# A minibinder interface with an ArsR family regulator

The starting design was a 75-residue minibinder that lay with its first two helices against a DNA-binding transcriptional regulator of the ArsR family, from Pseudomonadota.

Target sequence: MSFDAQRSLTGRQVDEAAGMFSALADPQRLRLLILLAGREASVTELAEAQGEKLSTVSVRLKVLHAARLVGRRREGKSILYHLADDHVLALVASAVEHACENH

Starting binder sequence: SRIEFLLQVTRDWGEQVDELIRKGERKKYDQVKENLRNLKRVLERHAERSRSPEAIRLAKQAIRRIEELIEMLEQ

Predicted complex (target, then binder):
Amino acid sequence: MSFDAQRSLTGRQVDEAAGMFSALADPQRLRLLILLAGREASVTELAEAQGEKLSTVSVRLKVLHAARLVGRRREGKSILYHLADDHVLALVASAVEHACENH
Amino acid sequence: SRIEFLLQVTRDWGEQVDELIRKGERKKYDQVKENLRNLKRVLERHAERSRSPEAIRLAKQAIRRIEELIEMLEQ
Repeated sequence: MSFDAQRSLTGRQVDEAAGMFSALADPQRLRLLILLAGREASVTELAEAQGEKLSTVSVRLKVLHAARLVGRRREGKSILYHLADDHVLALVASAVEHACENH
Repeated sequence: SRIEFLLQVTRDWGEQVDELIRKGERKKYDQVKENLRNLKRVLERHAERSRSPEAIRLAKQAIRRIEELIEMLEQ
């Protein structure tokens, strides 16, 4: 963290940022974010992609939504999830880059 | 690498756009365009901050592709 970034942050903003990292600390939730980087998707589509129950994936998406890492919109009878914004996409890209810097 | 991941994300959106247009799913266009704009912003910041000429070139290429995808959804 740069000294400039720390000078511009309040305690509430630091707590919110920490909450976002806490929500990312689960590999299965991070995999959902990686999937959503290249698409929008329903709970059903995400559960199929992860090979898991709808209820399990729904709980993961609720955690991500509460942390403001994903947004959602209603389309007919379905709810479609997407990454919240470009900052979240950049965060995911940075994490992937760091993990993959082995040659 | 970050650029390799972002290029794959760009290709994934290209496939999504092609499918949306083929199926005529016009009510999805606005949100997909917003996702493409998010991706474009990330690539722009990467190109501005990168010290790698190759990463800058690839980012600019991906940005042009995203602009094409957005244009396809405006027709």

Binder helix 1 began against the target helix carrying Val92 to Glu97, which it met through Arg2, Phe5 and Leu6. Further along, its Val9, Asp12, Trp13 and Gln16 followed target Ala37, Gly38 and Arg39, where a helix gives way to a loop. Binder helix 2 placed Lys27, Lys28 and Gln31 against the target's strands, and Asn38, Leu39, Arg41, Val42 and Arg45 around target Asp86 and Leu89.

Every structure here was modeled and every binding outcome predicted from those models, with nothing measured. Each mutant was made from the current lead, initially the starting design, and compared with it. All mutations were in the binder.

## The target's Gly38 loop and Glu75 strand

Asp12Tyr replaced a short acidic side chain that rested on target Gly38. The mutant was predicted to bind far more weakly, and it could not be placed on the target with confidence. Glycine lets a partner come very close to the backbone, so there may have been no room for a tyrosine ring.

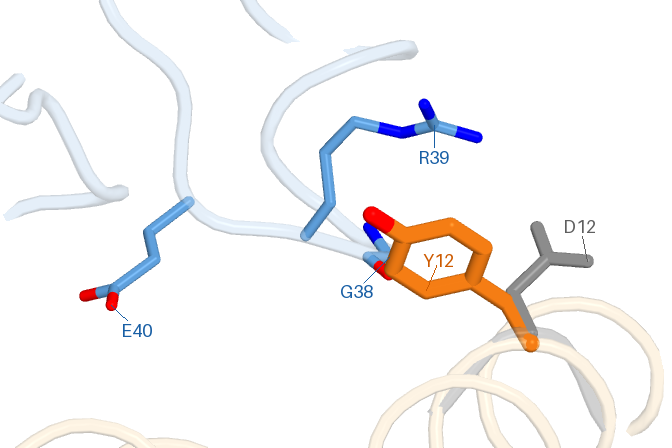
Asp12Tyr overlaid on the earlier pose, with the old side chain in gray, the new one in orange and target Gly38, Arg39 and Glu40 in blue. Dashes in these pictures mark polar contacts in a single prediction; the text follows the consensus of the predictions, so the two can differ.

Lys27Ser shortened a helix 2 residue that lay against target Glu75. This mutant was predicted to bind more tightly and became the current lead. The serine formed a hydrogen bond to Glu75, whereas the lysine had made no salt bridge despite its complementary charge. A short hydrogen-bond donor probably cost less to hold in place than the long, flexible chain.

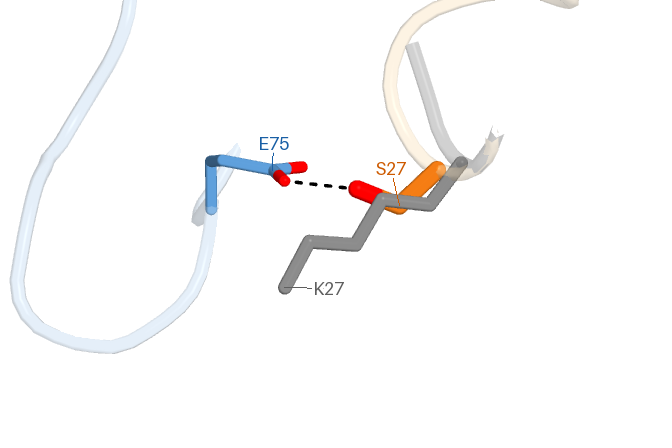
Lys27Ser beside target Glu75.

In Trp13Gln, the outgoing tryptophan had hydrogen-bonded to the backbone of target Ala37 and covered Gly38 and Arg39. Tighter binding was predicted, and the mutation joined Lys27Ser in the current lead. Glutamine kept the hydrogen bond and the Gly38 contact. Elsewhere, binder Glu19 gained a salt bridge to target Arg39, and binder Gln31 reached target Glu40. Removing the bulky ring may have let the loop settle against both helices.

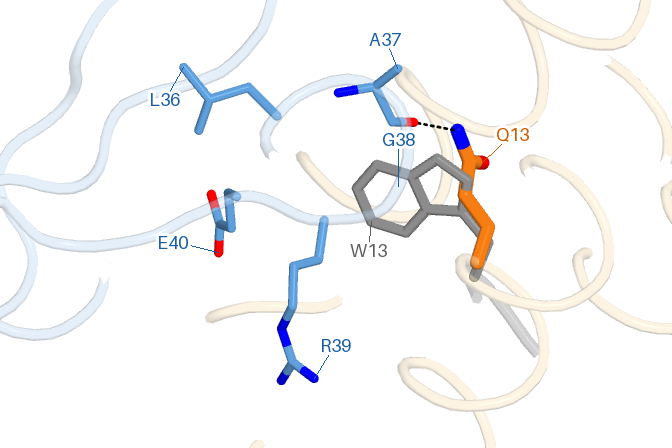
Trp13Gln with the target stretch from Leu36 to Glu40.

## The patch around target Asp86 and Leu89

Leu39Arg put a charge where the binder's leucine had met target Leu89. It was predicted to bind much more weakly, and the modeled complex was too uncertain to read contacts from. Arginine likely disrupted a hydrophobic pairing and brought a charged group into a poorly hydrated spot.

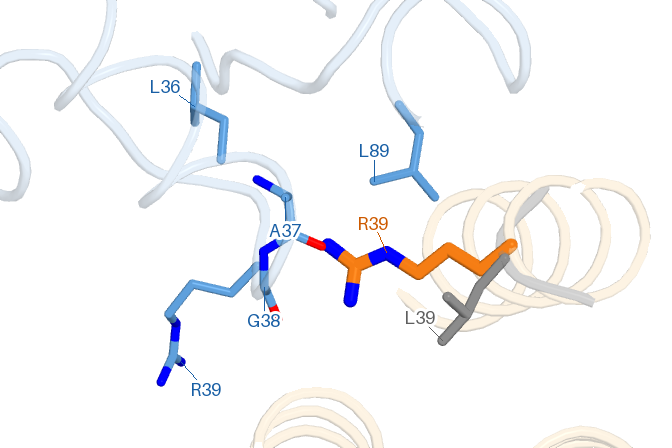
Leu39Arg superimposed on the earlier pose, with target Leu36 to Arg39 and Leu89.

Asn38Gly removed a side chain that sat against target Asp85 and Asp86. The prediction was for weaker binding. Glycine only grazed Asp86, and binder Arg41 also lost its close packing against that residue. Besides leaving a gap, glycine may have loosened helix 2, since it favors a helix less than most residues do.

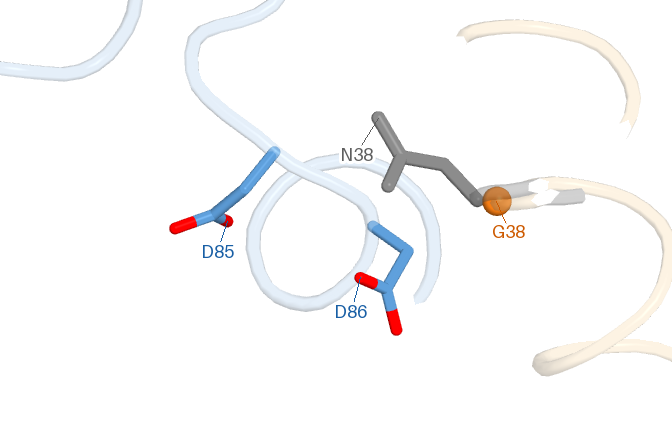
Asn38Gly opposite target Asp85 and Asp86.

Binder Val42 was nestled among target Asp86, Leu89 and Ala90, and Val42Leu enlarged it by one carbon. The mutant was predicted to bind far more weakly. Leucine still touched Leu89 and Ala90 but no longer Asp86. That loss alone hardly explains so large an effect, though the site may fit valine's compact, branched shape closely.

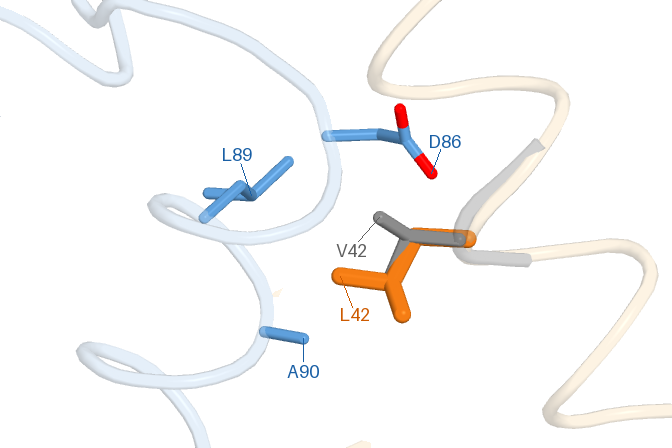
Val42Leu among target Asp86, Leu89 and Ala90.

## Along the faces of both binder helices

Gln13Leu exchanged the amide that bonded to the backbone of target Ala37 and touched Gly38 for a nonpolar group of similar size. This version was predicted to bind more weakly. Leucine stayed against Gly38 but could not supply the hydrogen bond, which suggests that glutamine's polar tip mattered as well as its size.

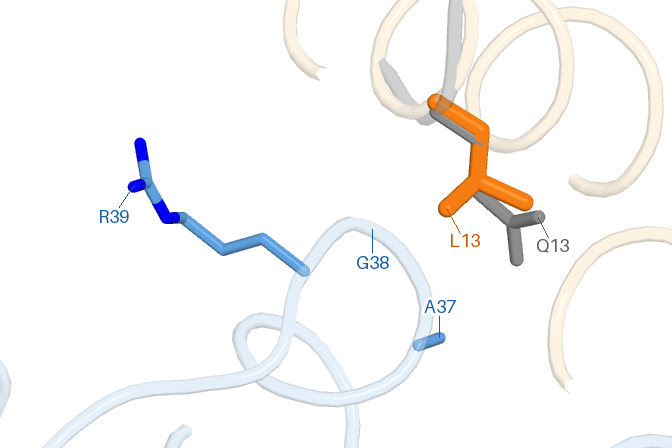
Gln13Leu next to target Ala37, Gly38 and Arg39.

Gln16Lys altered a residue that leaned on target Arg39. Predicted binding was much weaker, and no reliable arrangement of the two proteins emerged. Repulsion between the new lysine and Arg39 is a plausible cause.

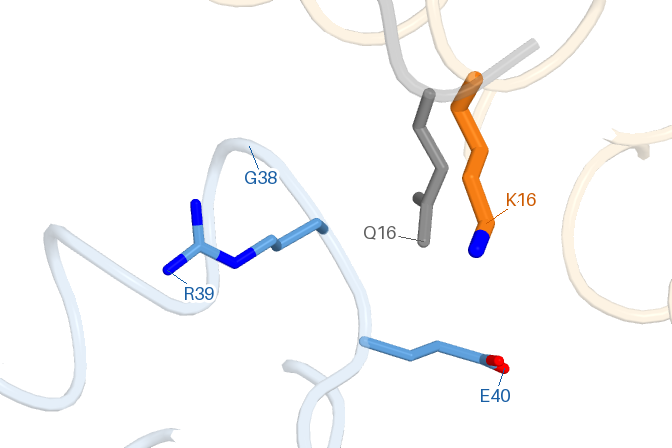
Gln16Lys with target Gly38, Arg39 and Glu40.

Near the binder's N terminus, Arg2Met replaced an arginine that lay across target Ala93, Ser94 and Glu97, with a hydrogen bond to Ser94 and a salt bridge to Glu97. The mutant was predicted to bind about as tightly as the current lead and was not carried forward. Methionine covered the same residues without either polar interaction. Those bonds may have been worth little at an edge where water competes for them.

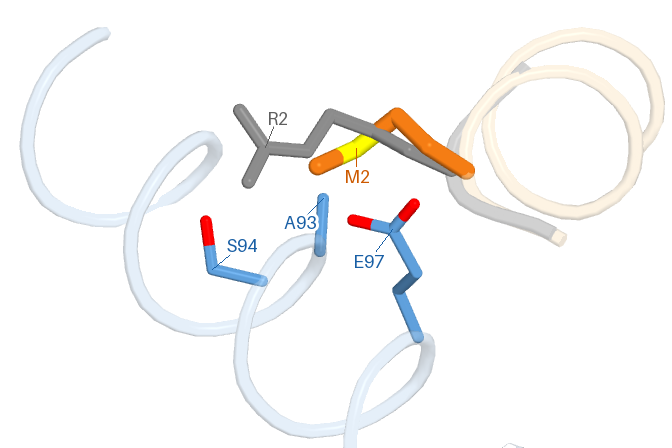
Arg2Met against target Ala93, Ser94 and Glu97.

Val42Lys introduced a long, basic side chain at the valine's seat by target Asp86, Leu89 and Ala90. It was predicted to bind far more weakly, with no dependable placement on the target. Any attraction to Asp86 was apparently outweighed. As with leucine, the extra length may not have fitted, and a charge would also suit Leu89 and Ala90 poorly.

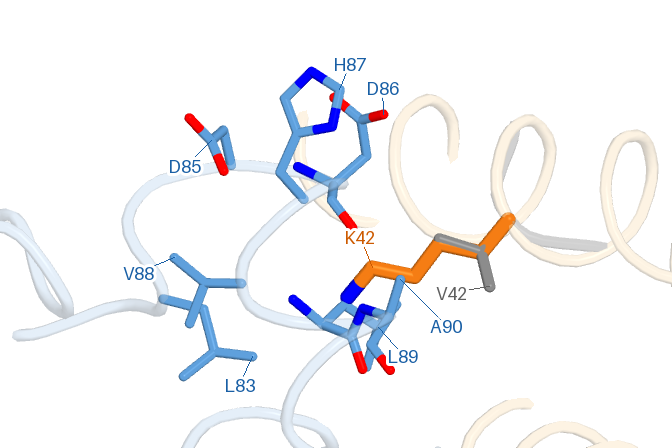
Val42Lys overlaid on the earlier pose, with target Leu83 and Asp85 to Ala90.

With Asn38His, a ring took the place of the amide beside target Asp85 and Asp86. Much weaker binding was predicted, and the binder's position was left uncertain. Taken with the glycine mutant, this suggests a narrow size range, in which a side chain must reach the target loop without crowding it.

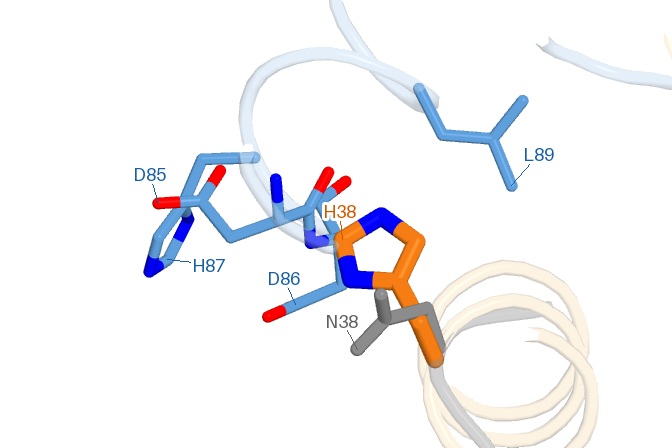
Asn38His laid onto the earlier pose near target Asp85, Asp86, His87 and Leu89.

Gln16Asp placed an acid where glutamine had contacted target Arg39. Predicted binding was essentially unchanged, so the current lead kept glutamine. Aspartate preserved the contact and added a salt bridge to Arg39, whose benefit may have been offset by the cost of stripping water from the charges. The position thus accepted a neutral or negative residue much more readily than lysine.

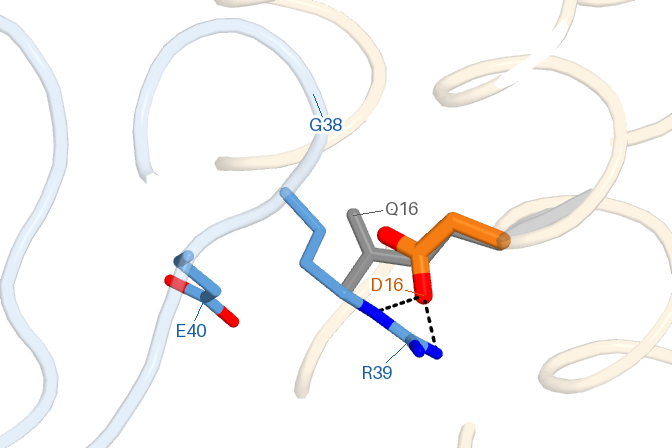
Gln16Asp alongside target Gly38, Arg39 and Glu40.

Gln13Arg put a longer, charged donor in place of the glutamine that engaged target Ala37 and Gly38. The mutant was predicted to bind far more weakly. Its model was not trustworthy enough to assign contacts, but arginine may have overshot the Ala37 backbone or been repelled by nearby target Arg39.

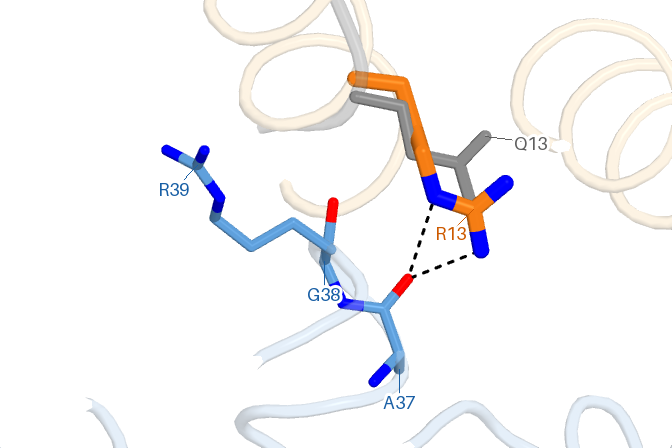
Gln13Arg near target Ala37, Gly38 and Arg39.

Arg2His substituted a shorter ring for the arginine spanning target Ala93, Ser94 and Glu97. It made no clear difference to predicted binding, and arginine stayed. Histidine merely brushed Glu97, so even the packing that methionine had preserved appeared dispensable.

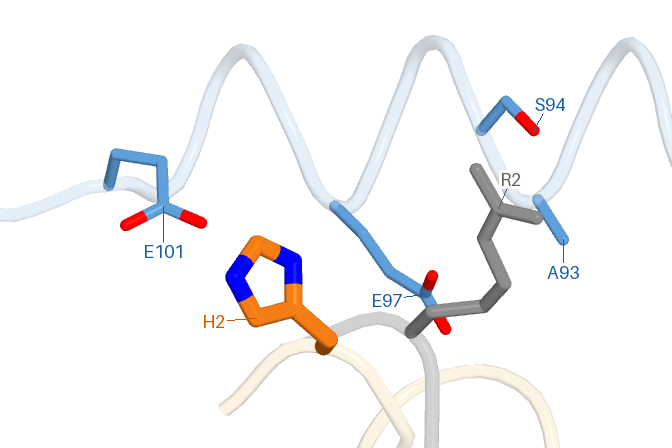
Arg2His with target Ala93, Ser94, Glu97 and Glu101.

## Target Glu40 and the neighboring strands

Lys28Arg changed the shape, but not the charge, of a residue resting on target Glu75. This mutant was predicted to bind far more tightly and became the current lead. Arginine formed a salt bridge with target Glu40, hydrogen-bonded to its backbone and lay against target Leu80. The broad guanidinium group can donate hydrogen bonds in several directions, which probably let it hold the loop as lysine had not. Its closeness to the positive charge of target Arg73 was evidently tolerated.

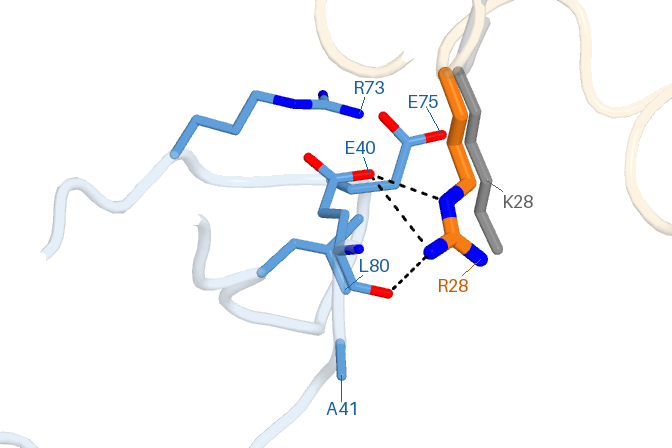
Lys28Arg amid target Glu40, Ala41, Arg73, Glu75 and Leu80.

Asn35Glu added length and negative charge to a residue that only skimmed target Glu40 and His82. The result was much weaker predicted binding. The new glutamate sat close to Glu40, binder Arg28 lost its hydrogen bond to that residue's backbone, and binder Gln31 and Arg41 lost their packing against target Glu40 and Asp86, respectively. New contacts, from binder Leu6 to target Ala93 and from Arg28 to target Glu40 and Glu75, did not compensate. Repulsion between the acids likely disturbed the surrounding network.

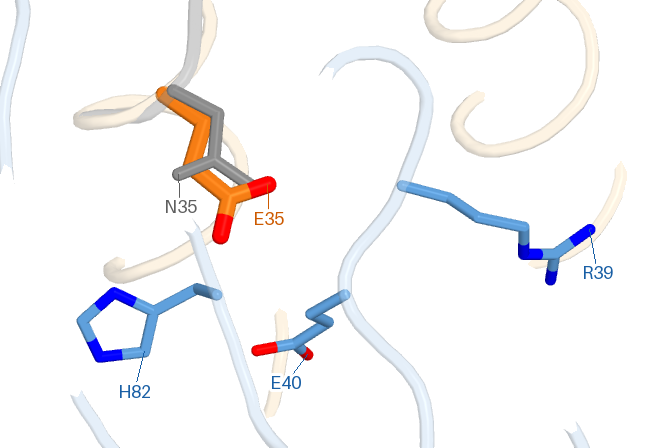
Asn35Glu facing target Arg39, Glu40 and His82.

## The salt bridges to target Asp86 and Glu97

Arg41Lys replaced an arginine that lay against target Asp86 and formed a salt bridge with it. The mutant was predicted to bind about equally well and was not adopted. Lysine kept the contact without the bridge. Binder Arg45, which also paired with Asp86, may have made that bridge partly redundant.

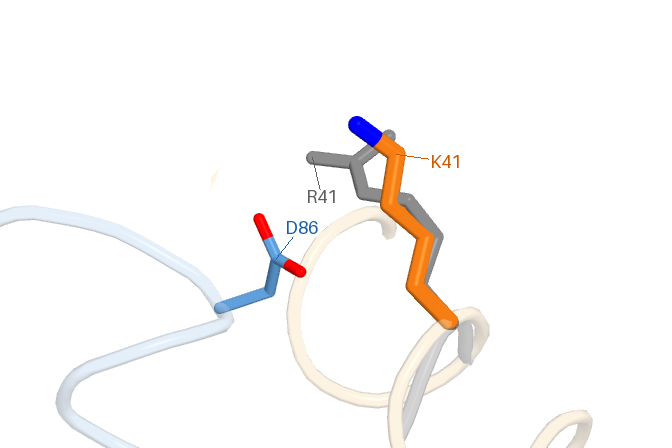
Arg41Lys beside target Asp86.

Arg2Tyr brought an aromatic side chain to the arginine's site over target Ala93, Ser94 and Glu97. Predicted binding held roughly level, leaving the current lead in place. Tyrosine touched the same residues without the hydrogen bond or salt bridge, and this end of the interface seemed open enough to take a ring.

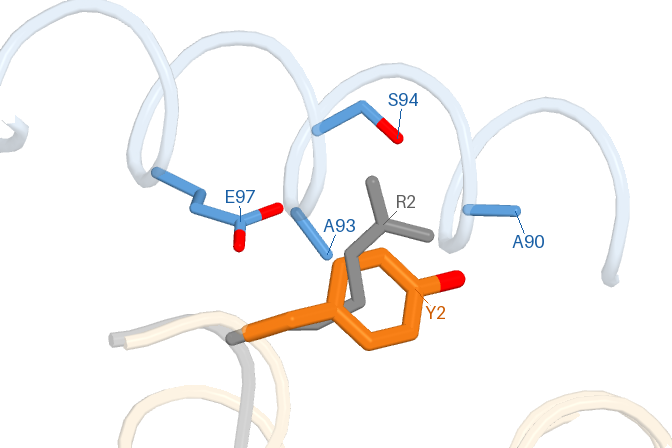
Arg2Tyr over target Ala90, Ala93, Ser94 and Glu97.

Arg2Thr traded the same arginine, with its bonds to target Ser94 and Glu97, for a small polar residue. This mutant too was predicted to bind about as tightly, and arginine was retained. Threonine made only glancing contact with target Ala93 and Glu97, further evidence that the position contributed little.

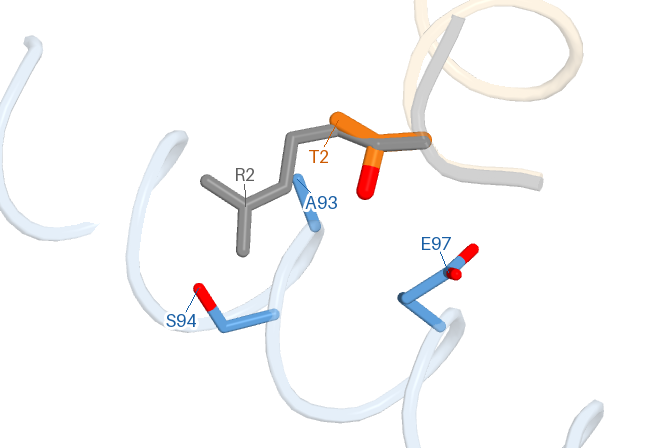
Arg2Thr near target Ala93, Ser94 and Glu97.

## The whole interface

The best design of the series was Lys27Ser+Trp13Gln+Lys28Arg. It was predicted to bind far more tightly than the starting design, and its interface was modeled with confidence.

Final binder sequence: SRIEFLLQVTRDQGEQVDELIRKGERSRYDQVKENLRNLKRVLERHAERSRSPEAIRLAKQAIRRIEELIEMLEQ

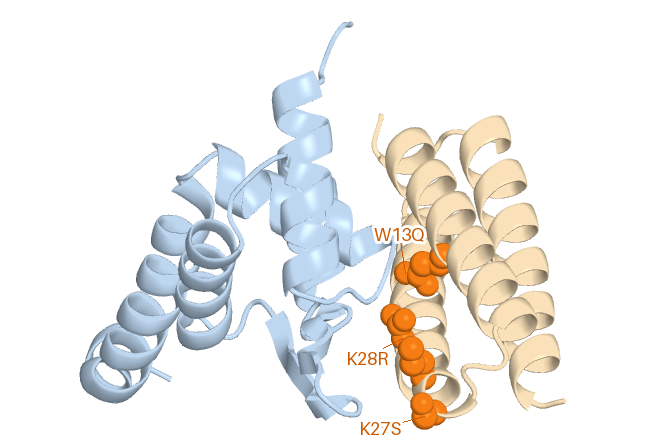
The final complex, with the target in pale blue, the binder in pale orange and binder Gln13, Ser27 and Arg28 as orange spheres.

The predictions favored a binder that meets the target's Ala37 to Glu40 segment and adjacent strands with well-placed hydrogen bonds. Arginine at binder position 28, reaching target Glu40, gave the largest gain. Position 13 did best with glutamine, a modest, neutral donor to the target's Ala37 backbone, and position 27 with serine, a short partner for target Glu75. Around target Asp86 and Leu89, the models preferred a close fit, with a small amide at binder position 38, a hydrophobic leucine at 39 and a compact valine at 42.

Binder position 2 tolerated every replacement tried, while 41 accepted lysine and 16 accepted aspartate, so gaining or losing a salt bridge did not by itself shift predicted binding. The changes to avoid, on these predictions, were positive charge at binder positions 13 and 16 near target Arg39, negative charge at 35 near target Glu40, and charged residues at the hydrophobic positions 39 and 42. Added bulk at 12, 38 or 42 was also disfavored, as was removing the side chain at 38 or the hydrogen-bond donor at 13.